Engineer: The target is 5-carboxymethyl-2-hydroxymuconate isomerase from Alphaproteobacteria: MPHLSIQYSPQLDQSHDIKALCEQLGEVMVETGVFPRAGVRVRAFPAHHEFVADGHPDNAFVAMQAFVGAGRSLEDKQGAGSAIYAVAEAFFSDRLAGGHFLLSFEIFENDPALSWKRNTILPRLKVEAEPR

The starting nanobody, numbered sequentially along its chain, is: DVQLQESGGGSVQAGGSLTLSCTASGLTFGLYPMGWYRQAPGKERELIATIYSLGVTLYKDSVQGRFIITRDNTGDNTKSTVTLQMNRLKPEDTAVYYCNTFNGYTREETWGQGTRVTVSS

Folding the sequences together gives this model.
């Protein structure tokens, strides 16, 4: 099941709607067709303490990690990753135009022998999507 | 059912421009990315441009900067129209171009019938 974890500089809460970012990233994750909708989740955590590059007080970062199940091709992961990153780039285009911002994104694949899950959302969504 | 109608193919000399159009109809609840693929003779079909519901676009390197995908989502939520503006066309752009979409919720995929683009040197 795919999930996206975001850590970010808390100053960004003053200038950017991080809740809207999470919603937009969740939408594009579904749109890639690589991740089942029922498992998609996105959450963001402001950094309680941080140091970024040279320590300049205007520096801010957004670091994103997707954790995905095994069995997807490299091509599918790269396509999904590009789409996810493009949404984040557009969302932070104002910050990327300056000299005090770092945006990063990586995809990590779970070992199926070390993954446990139970999803009660999936059966509910299947019932709601069935045609009459 | 989702249905795709493509148009705008044809012949053009190298350096010229063409605009392809694709209208998806019969859209239901869901998120519907739209993409353009092409298939040259003897080659695999390749994805060249995608536009997502939020308007972000991705391009294959070989067309980046020359092709522009745009989307018109005004009005009717059961329809969506995308265009592919193809500029500075090269003979290697000769191919059948296919529009594609799928429902991001169900993963059901729909393809257009294809429209031929021929670029002469």
């Amino acid at each position: 099941m795919p999930h996206l974890s975001i850590q970010y500089s808390p100053q960004l809460d003053q200038s950017h709607d991080i809740k809207a970012l999470c919603e937009q990233l969740g939408e594009v994750m579904v749109e890639t067709g690589v991740f089942p909708r029922a498992g998609v989740r996105v959450r963001a955590f402001p950094a309680h303490h941080e140091f970024v590059a040279d320590g300049h007080p205007d520096n801010a970062f957004v670091a994103m990690q997707a954790f995905v199940g095994a069995g997807r091709s490299l091509e599918d992961k790269q396509g999904a990753g590009s789409a996810i990153y493009a949404v984040a780039e557009a969302f932070f285009s104002d910050r990327l135009a300056g000299g005090h911002f770092l945006l990063s994104f990586e995809i990590f694949e779970n070992d199926p022998a070390l993954s446990w899950k139970r999803n009660t959302i999936l059966p509910r969504l299947k019932v709601e999507a069935e045609p009459r | 059912d989702v249905q795709l109608q493509e148009s705008g193919g044809g012949s053009v000399q190298a350096g010229g421009s063409l605009t392809l159009s694709c209208t998806a109809s019969g859209l239901t609840f869901g998120l519907y990315p739209m993409g353009w693929y092409r298939q040259a003779p003897g080659k695999e079909r390749e994805l060249i441009a995608t536009i997502y519901s939020l308007g972000v676009t991705l391009y294959k390197d070989s067309v980046q900067g020359r092709f522009i995908i745009t989307r018109d989502n005004t009005g009717d939520n059961t329809k969506s129209t995308v265009t592919l503006q193809m500029n500075r066309l090269k003979p290697e752009d000769t191919a059948v171009y296919y529009c594609n979409t799928f429902n991001g919720y169900t993963r059901e995929e729909t393809w257009g019938q294809g429209t031929r683009v021929t670029v002469s040197s």

Analyst: All structures and binding effects here are model predictions, not experimental findings.

Engineer: The binder's Pro33, in CDR1, rests against target Glu31. How does P33H affect the bound state?

Analyst: It is predicted to be stabilised, so this variant becomes the reference. His33 hydrogen-bonds with Glu31 through both its own backbone and the target's, and joins binder Tyr52 in touching target Thr32. Proline has no hydrogen-bond donors, which probably explains the gain.

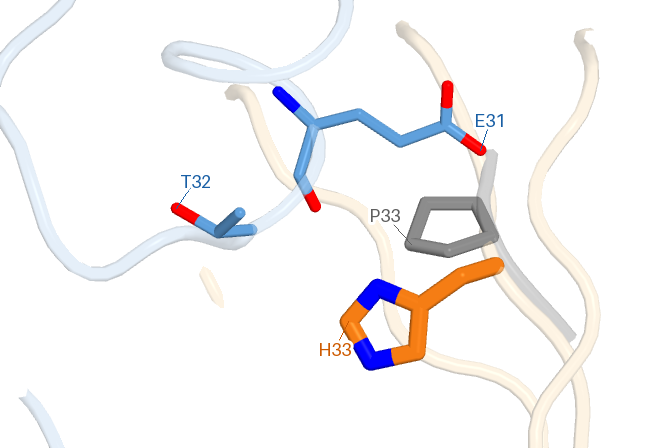
P33H beside target Glu31 and Thr32, with the old side chain gray, the new one orange and target residues blue. Here and below, any dashes link polar atoms that lie close in one sampled model; a bond that most other predictions lack is treated as absent in the text.

Engineer: Next come L58I and G104A. Leu58 in CDR2 lies against target Ser82 and Ala83, while Gly104 in CDR3 grazes target Val30, Glu31 and Gly33. Should this variant bind worse than the reference?

Analyst: Yes, far worse by prediction, with no reliable bound arrangement. Isoleucine's earlier branch may fit the helix poorly, or alanine may crowd a loop that needs glycine.

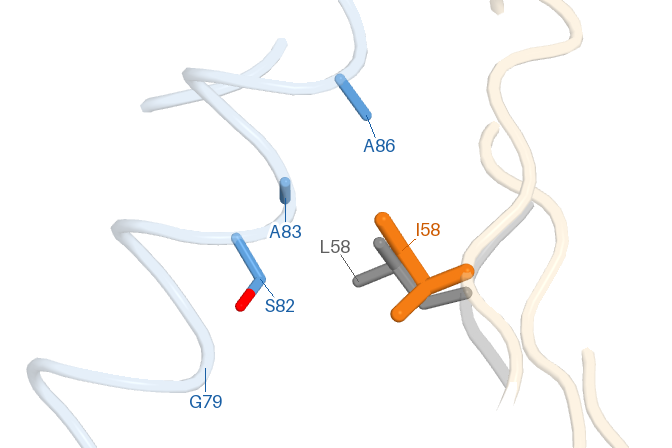
L58I with target Gly79, Ser82, Ala83 and Ala86.

Engineer: Ser53 in CDR2 hydrogen-bonds to target Glu31. Does binding rise with S53T plus G104D, at that lightly touching glycine?

Analyst: No, predicted binding falls sharply, and the binder's placement is uncertain. Aspartate near Glu31 could be repelled, though threonine's extra methyl may also matter.

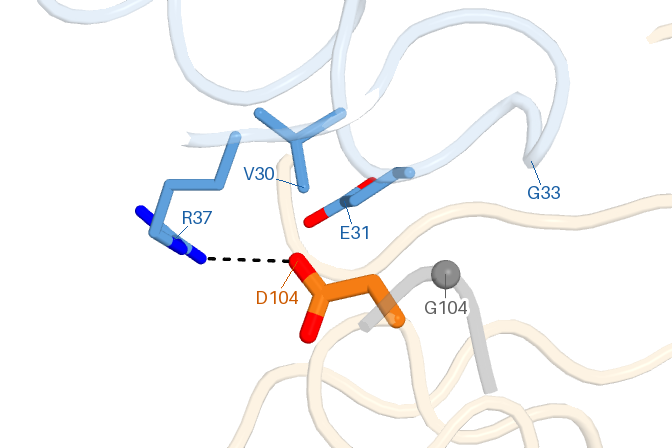
G104D with target Val30, Glu31, Gly33 and Arg37.

Engineer: Leu31 in CDR1 contacts target Glu27 and Glu31, and Arg107 in CDR3 brushes target Gly33. Does the L31K, R107S variant gain or lose affinity?

Analyst: It loses predicted affinity. Lys31 keeps only the Glu31 contact, and Ser107 makes no lasting one. Reduced contact at either position could be responsible.

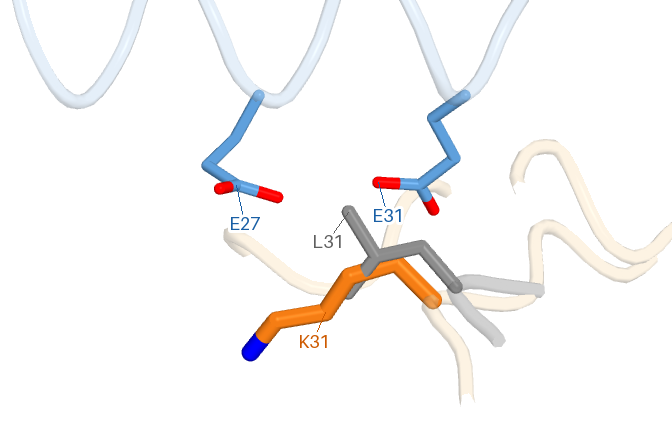
L31K with target Glu27 and Glu31.

Engineer: Now Y32F and S53R. Tyr32 in CDR1 skims target Glu31, to which Ser53 hydrogen-bonds. Is this predicted to be the better binder?

Analyst: Yes, predicted better, and both mutations enter the reference. Phe32 still only skims Glu31. Arg53 keeps the backbone hydrogen bond and forms a salt bridge with target Glu27. Elsewhere in the binder, framework Arg71 pairs with Glu31, Leu31 reaches target Val30, and Leu54 leaves target Val87. Positive charge probably suits this acidic helix, although neither mutation is tested alone.

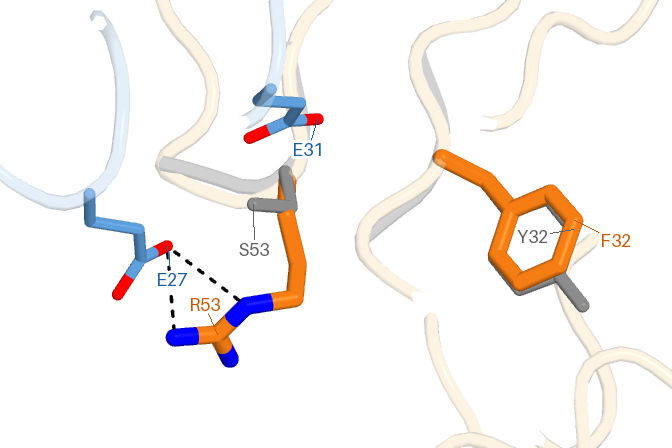
S53R and Y32F with target Glu27 and Glu31.

Engineer: Tyr52 in CDR2 sits against target Val28, Glu31, Thr32 and Ala83. What does Y52R do to the bound state?

Analyst: It is strongly destabilised in the prediction, and no convincing complex emerges. The ring probably fills a partly nonpolar patch between helices, where a flexible, charged side chain fits badly despite the nearby glutamate.

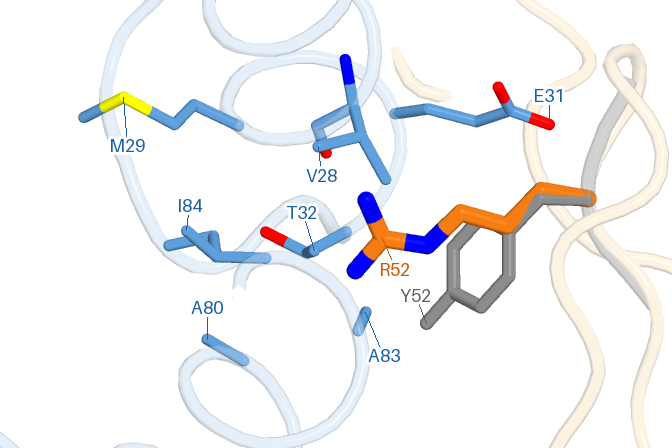
Y52R, laid onto the earlier design's pose, with target Val28, Met29, Glu31, Thr32, Ala80, Ala83 and Ile84.

Engineer: His33 engages target Glu31 and Thr32, while its CDR1 neighbour Met34 has no steady contact. Should H33R with M34L bind worse?

Analyst: Yes, it is expected to bind worse than the reference. Arg33 hydrogen-bonds to the backbone of both target residues but loses histidine's packing, and binder Arg71 loses its salt bridge. Arginine may fit less snugly, though Leu34, also out of contact, could act indirectly.

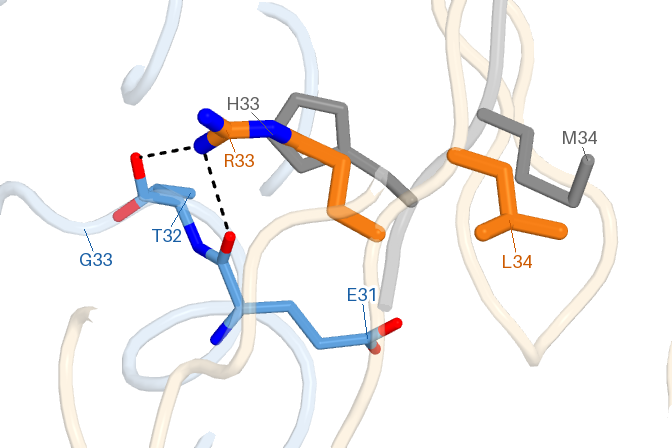
H33R and M34L with target Glu31, Thr32 and Gly33.

Engineer: Thr57 in CDR2 makes no stable contact, and Tyr105 in CDR3 leans on target Val30 and Arg37. Does binding rise after T57A and Y105D?

Analyst: Yes, predicted binding rises, and both are carried forward. Ala57 stays out of contact, Asp105 forms a salt bridge with Arg37, and binder Leu54 shifts from target Glu27 back to Val87. The charge pairing is a plausible contributor, but its share is not isolated.

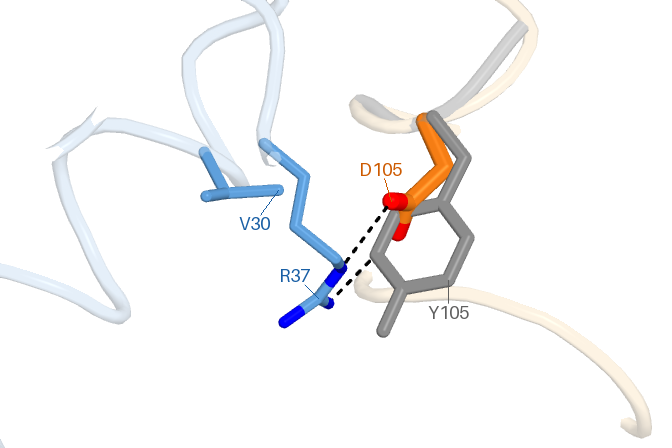
Y105D with target Val30 and Arg37.

Engineer: Val56 in CDR2 covers target Ala86 and Val87, and Gly104 still grazes the target around Glu31. Is affinity gained or lost with V56G and G104D?

Analyst: The predicted loss is large, with no dependable binding position. Removing valine's side chain probably gives up useful hydrophobic contact. This also repeats the pattern of severe losses when Gly104 is replaced, though always alongside another mutation.

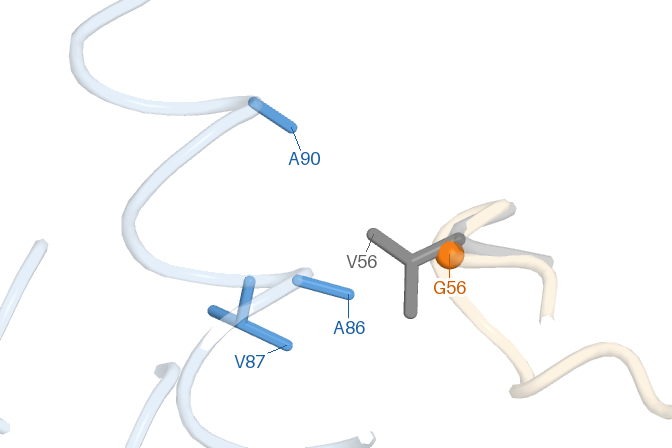
V56G, laid onto the earlier design's pose, with target Ala86, Val87 and Ala90.

Engineer: Leu31 now touches target Glu27, Val30 and Glu31. Is the L31H variant predicted to be the better binder?

Analyst: No, predicted worse. His31 keeps both glutamate contacts but loses Val30, suggesting that a nonpolar side chain suits this spot better.

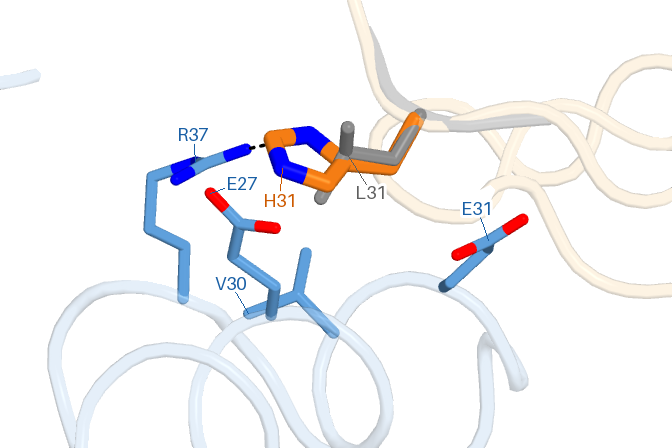
L31H with target Glu27, Val30, Glu31 and Arg37.

Engineer: Leu54 in CDR2 nestles against target Gln24 and Val87. How would you characterise the impact of L54H on the bound state?

Analyst: It is predicted to be destabilised. His54 gives up both contacts for a hydrogen bond to target Glu27, which apparently does not repay the lost packing.

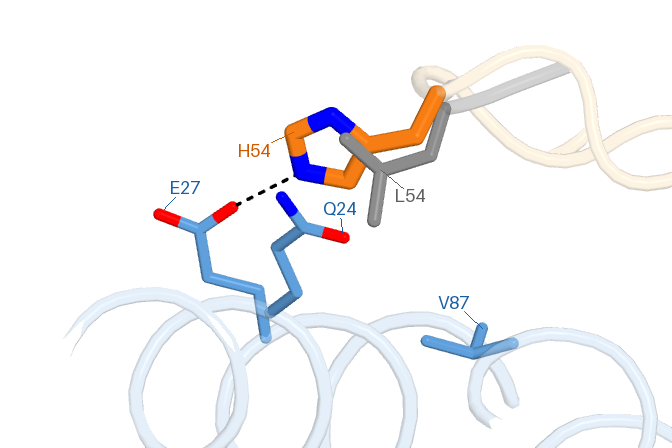
L54H with target Gln24, Glu27 and Val87.

Engineer: Asp105 has its salt bridge with target Arg37. Should D105V bind worse than the reference?

Analyst: No, about the same by prediction, so Asp105 stays. Val105 only brushes target Val30 and Arg37, so the salt bridge seems dispensable. The earlier gain may instead reflect removing tyrosine, or T57A.

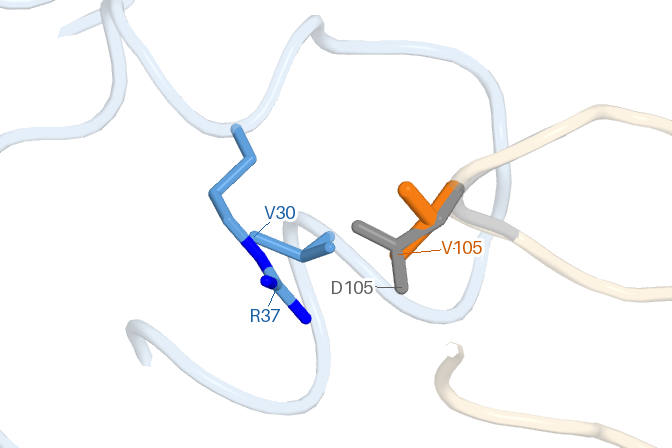
D105V with target Val30 and Arg37.

Engineer: His33 hydrogen-bonds with target Glu31, and Arg107 now does so with the backbone of target Gly33. Does binding rise after H33Y and R107H?

Analyst: No, it is predicted to fall. Tyr33 still lies against target Glu31 and Thr32, but without the hydrogen bonds. His107 keeps its bond and adds packing on Gly33, while binder Leu54 picks up target Glu27. The bonds lost at position 33 are the likelier cause, though the effects are not separated.

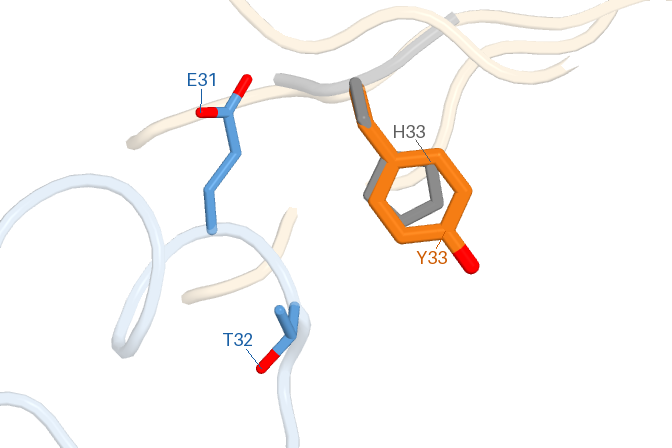
H33Y with target Glu31 and Thr32.

Engineer: Phe32 lightly touches target Glu31, and His33 holds that residue and target Thr32. Does F32Y with H33R gain or lose affinity?

Analyst: It loses affinity in the prediction. Tyr32 remains marginal. Arg33 touches Glu31 and hydrogen-bonds to the Thr32 backbone, but the bonds with Glu31 disappear, and binder Leu54 leaves target Val87. Both Arg33 variants fare worse, which suggests histidine fits better, although each has a second mutation.

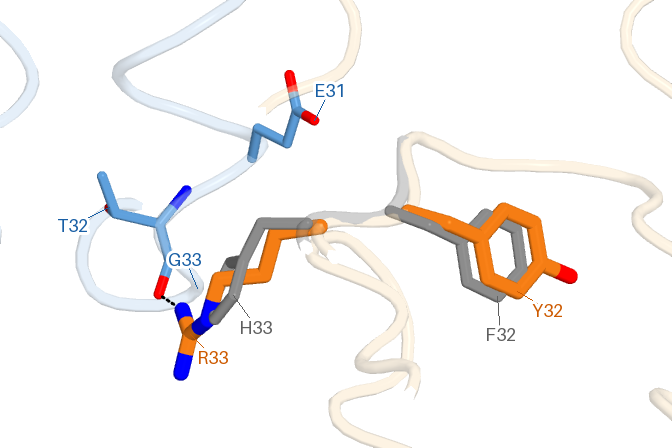
H33R and F32Y with target Glu31, Thr32 and Gly33.

Engineer: Leu31 contacts target Glu27, Val30 and Glu31, and Asp105 pairs with target Arg37. Is the L31K, D105E variant predicted to be the better binder?

Analyst: No, predicted worse. Lys31 forms a salt bridge with Glu27 and still touches Glu31, but leaves Val30. Glu105 keeps the Arg37 bridge and reaches Val30. Every variant replacing Leu31 fares worse, so losing leucine is the likelier explanation, without clearing Glu105.

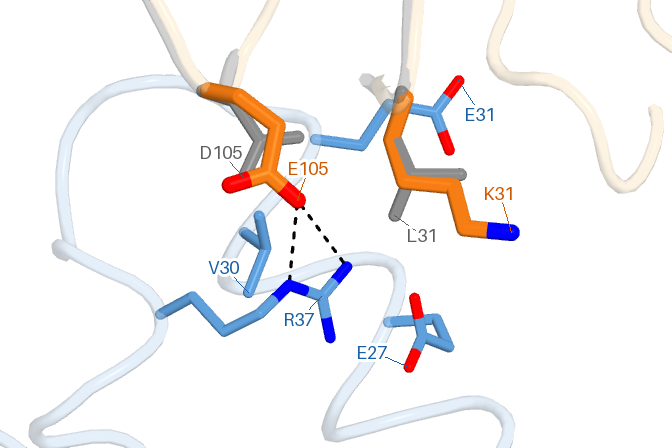
L31K and D105E with target Glu27, Val30, Glu31 and Arg37.

Engineer: Which design comes out best overall?

Analyst: The one carrying Y32F, P33H, S53R, T57A and Y105D. It is predicted to bind far better than the start, with a confidently modelled interface.

Its sequence is: DVQLQESGGGSVQAGGSLTLSCTASGLTFGLFHMGWYRQAPGKERELIATIYRLGVALYKDSVQGRFIITRDNTGDNTKSTVTLQMNRLKPEDTAVYYCNTFNGDTREETWGQGTRVTVSS

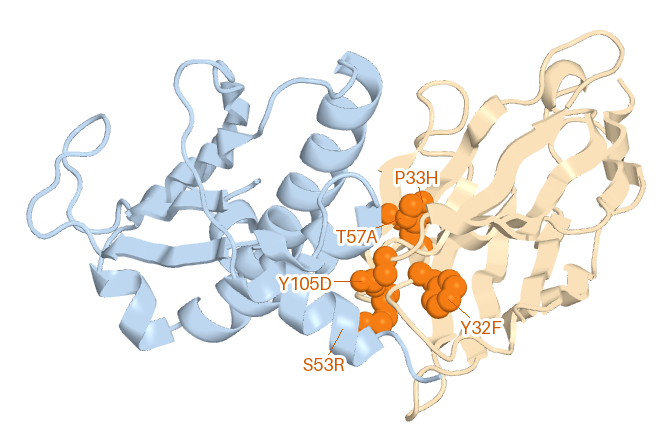
The final complex, with the target pale blue, the binder pale orange and side chains that differ from the start as orange spheres.

Engineer: What does this target want from a binder?

Analyst: The predictions favor hydrogen bonds and positive charge around target Glu27 and Glu31, supplied by binder His33, Arg53 and Arg71. Around these they favor aromatic or nonpolar packing, with binder Tyr52 against target Val28, Thr32 and Ala83, Leu31 against Val30, and Leu54 against Gln24 and Val87. Binder Val56 and Leu58 extend that cover along the helix bearing target Ser82 to Val87, and Arg107 bonds to the target's Gly33 backbone, though the evidence for these three comes from paired mutations. Binder position 105, facing target Arg37, accepts aspartate or valine.

The predictions argue against arginine at binder position 52, polar replacements for Leu31 or Leu54 and, less certainly, replacing His33 or Gly104. Here a new salt bridge or hydrogen bond does not appear to be worth giving up well-fitted packing.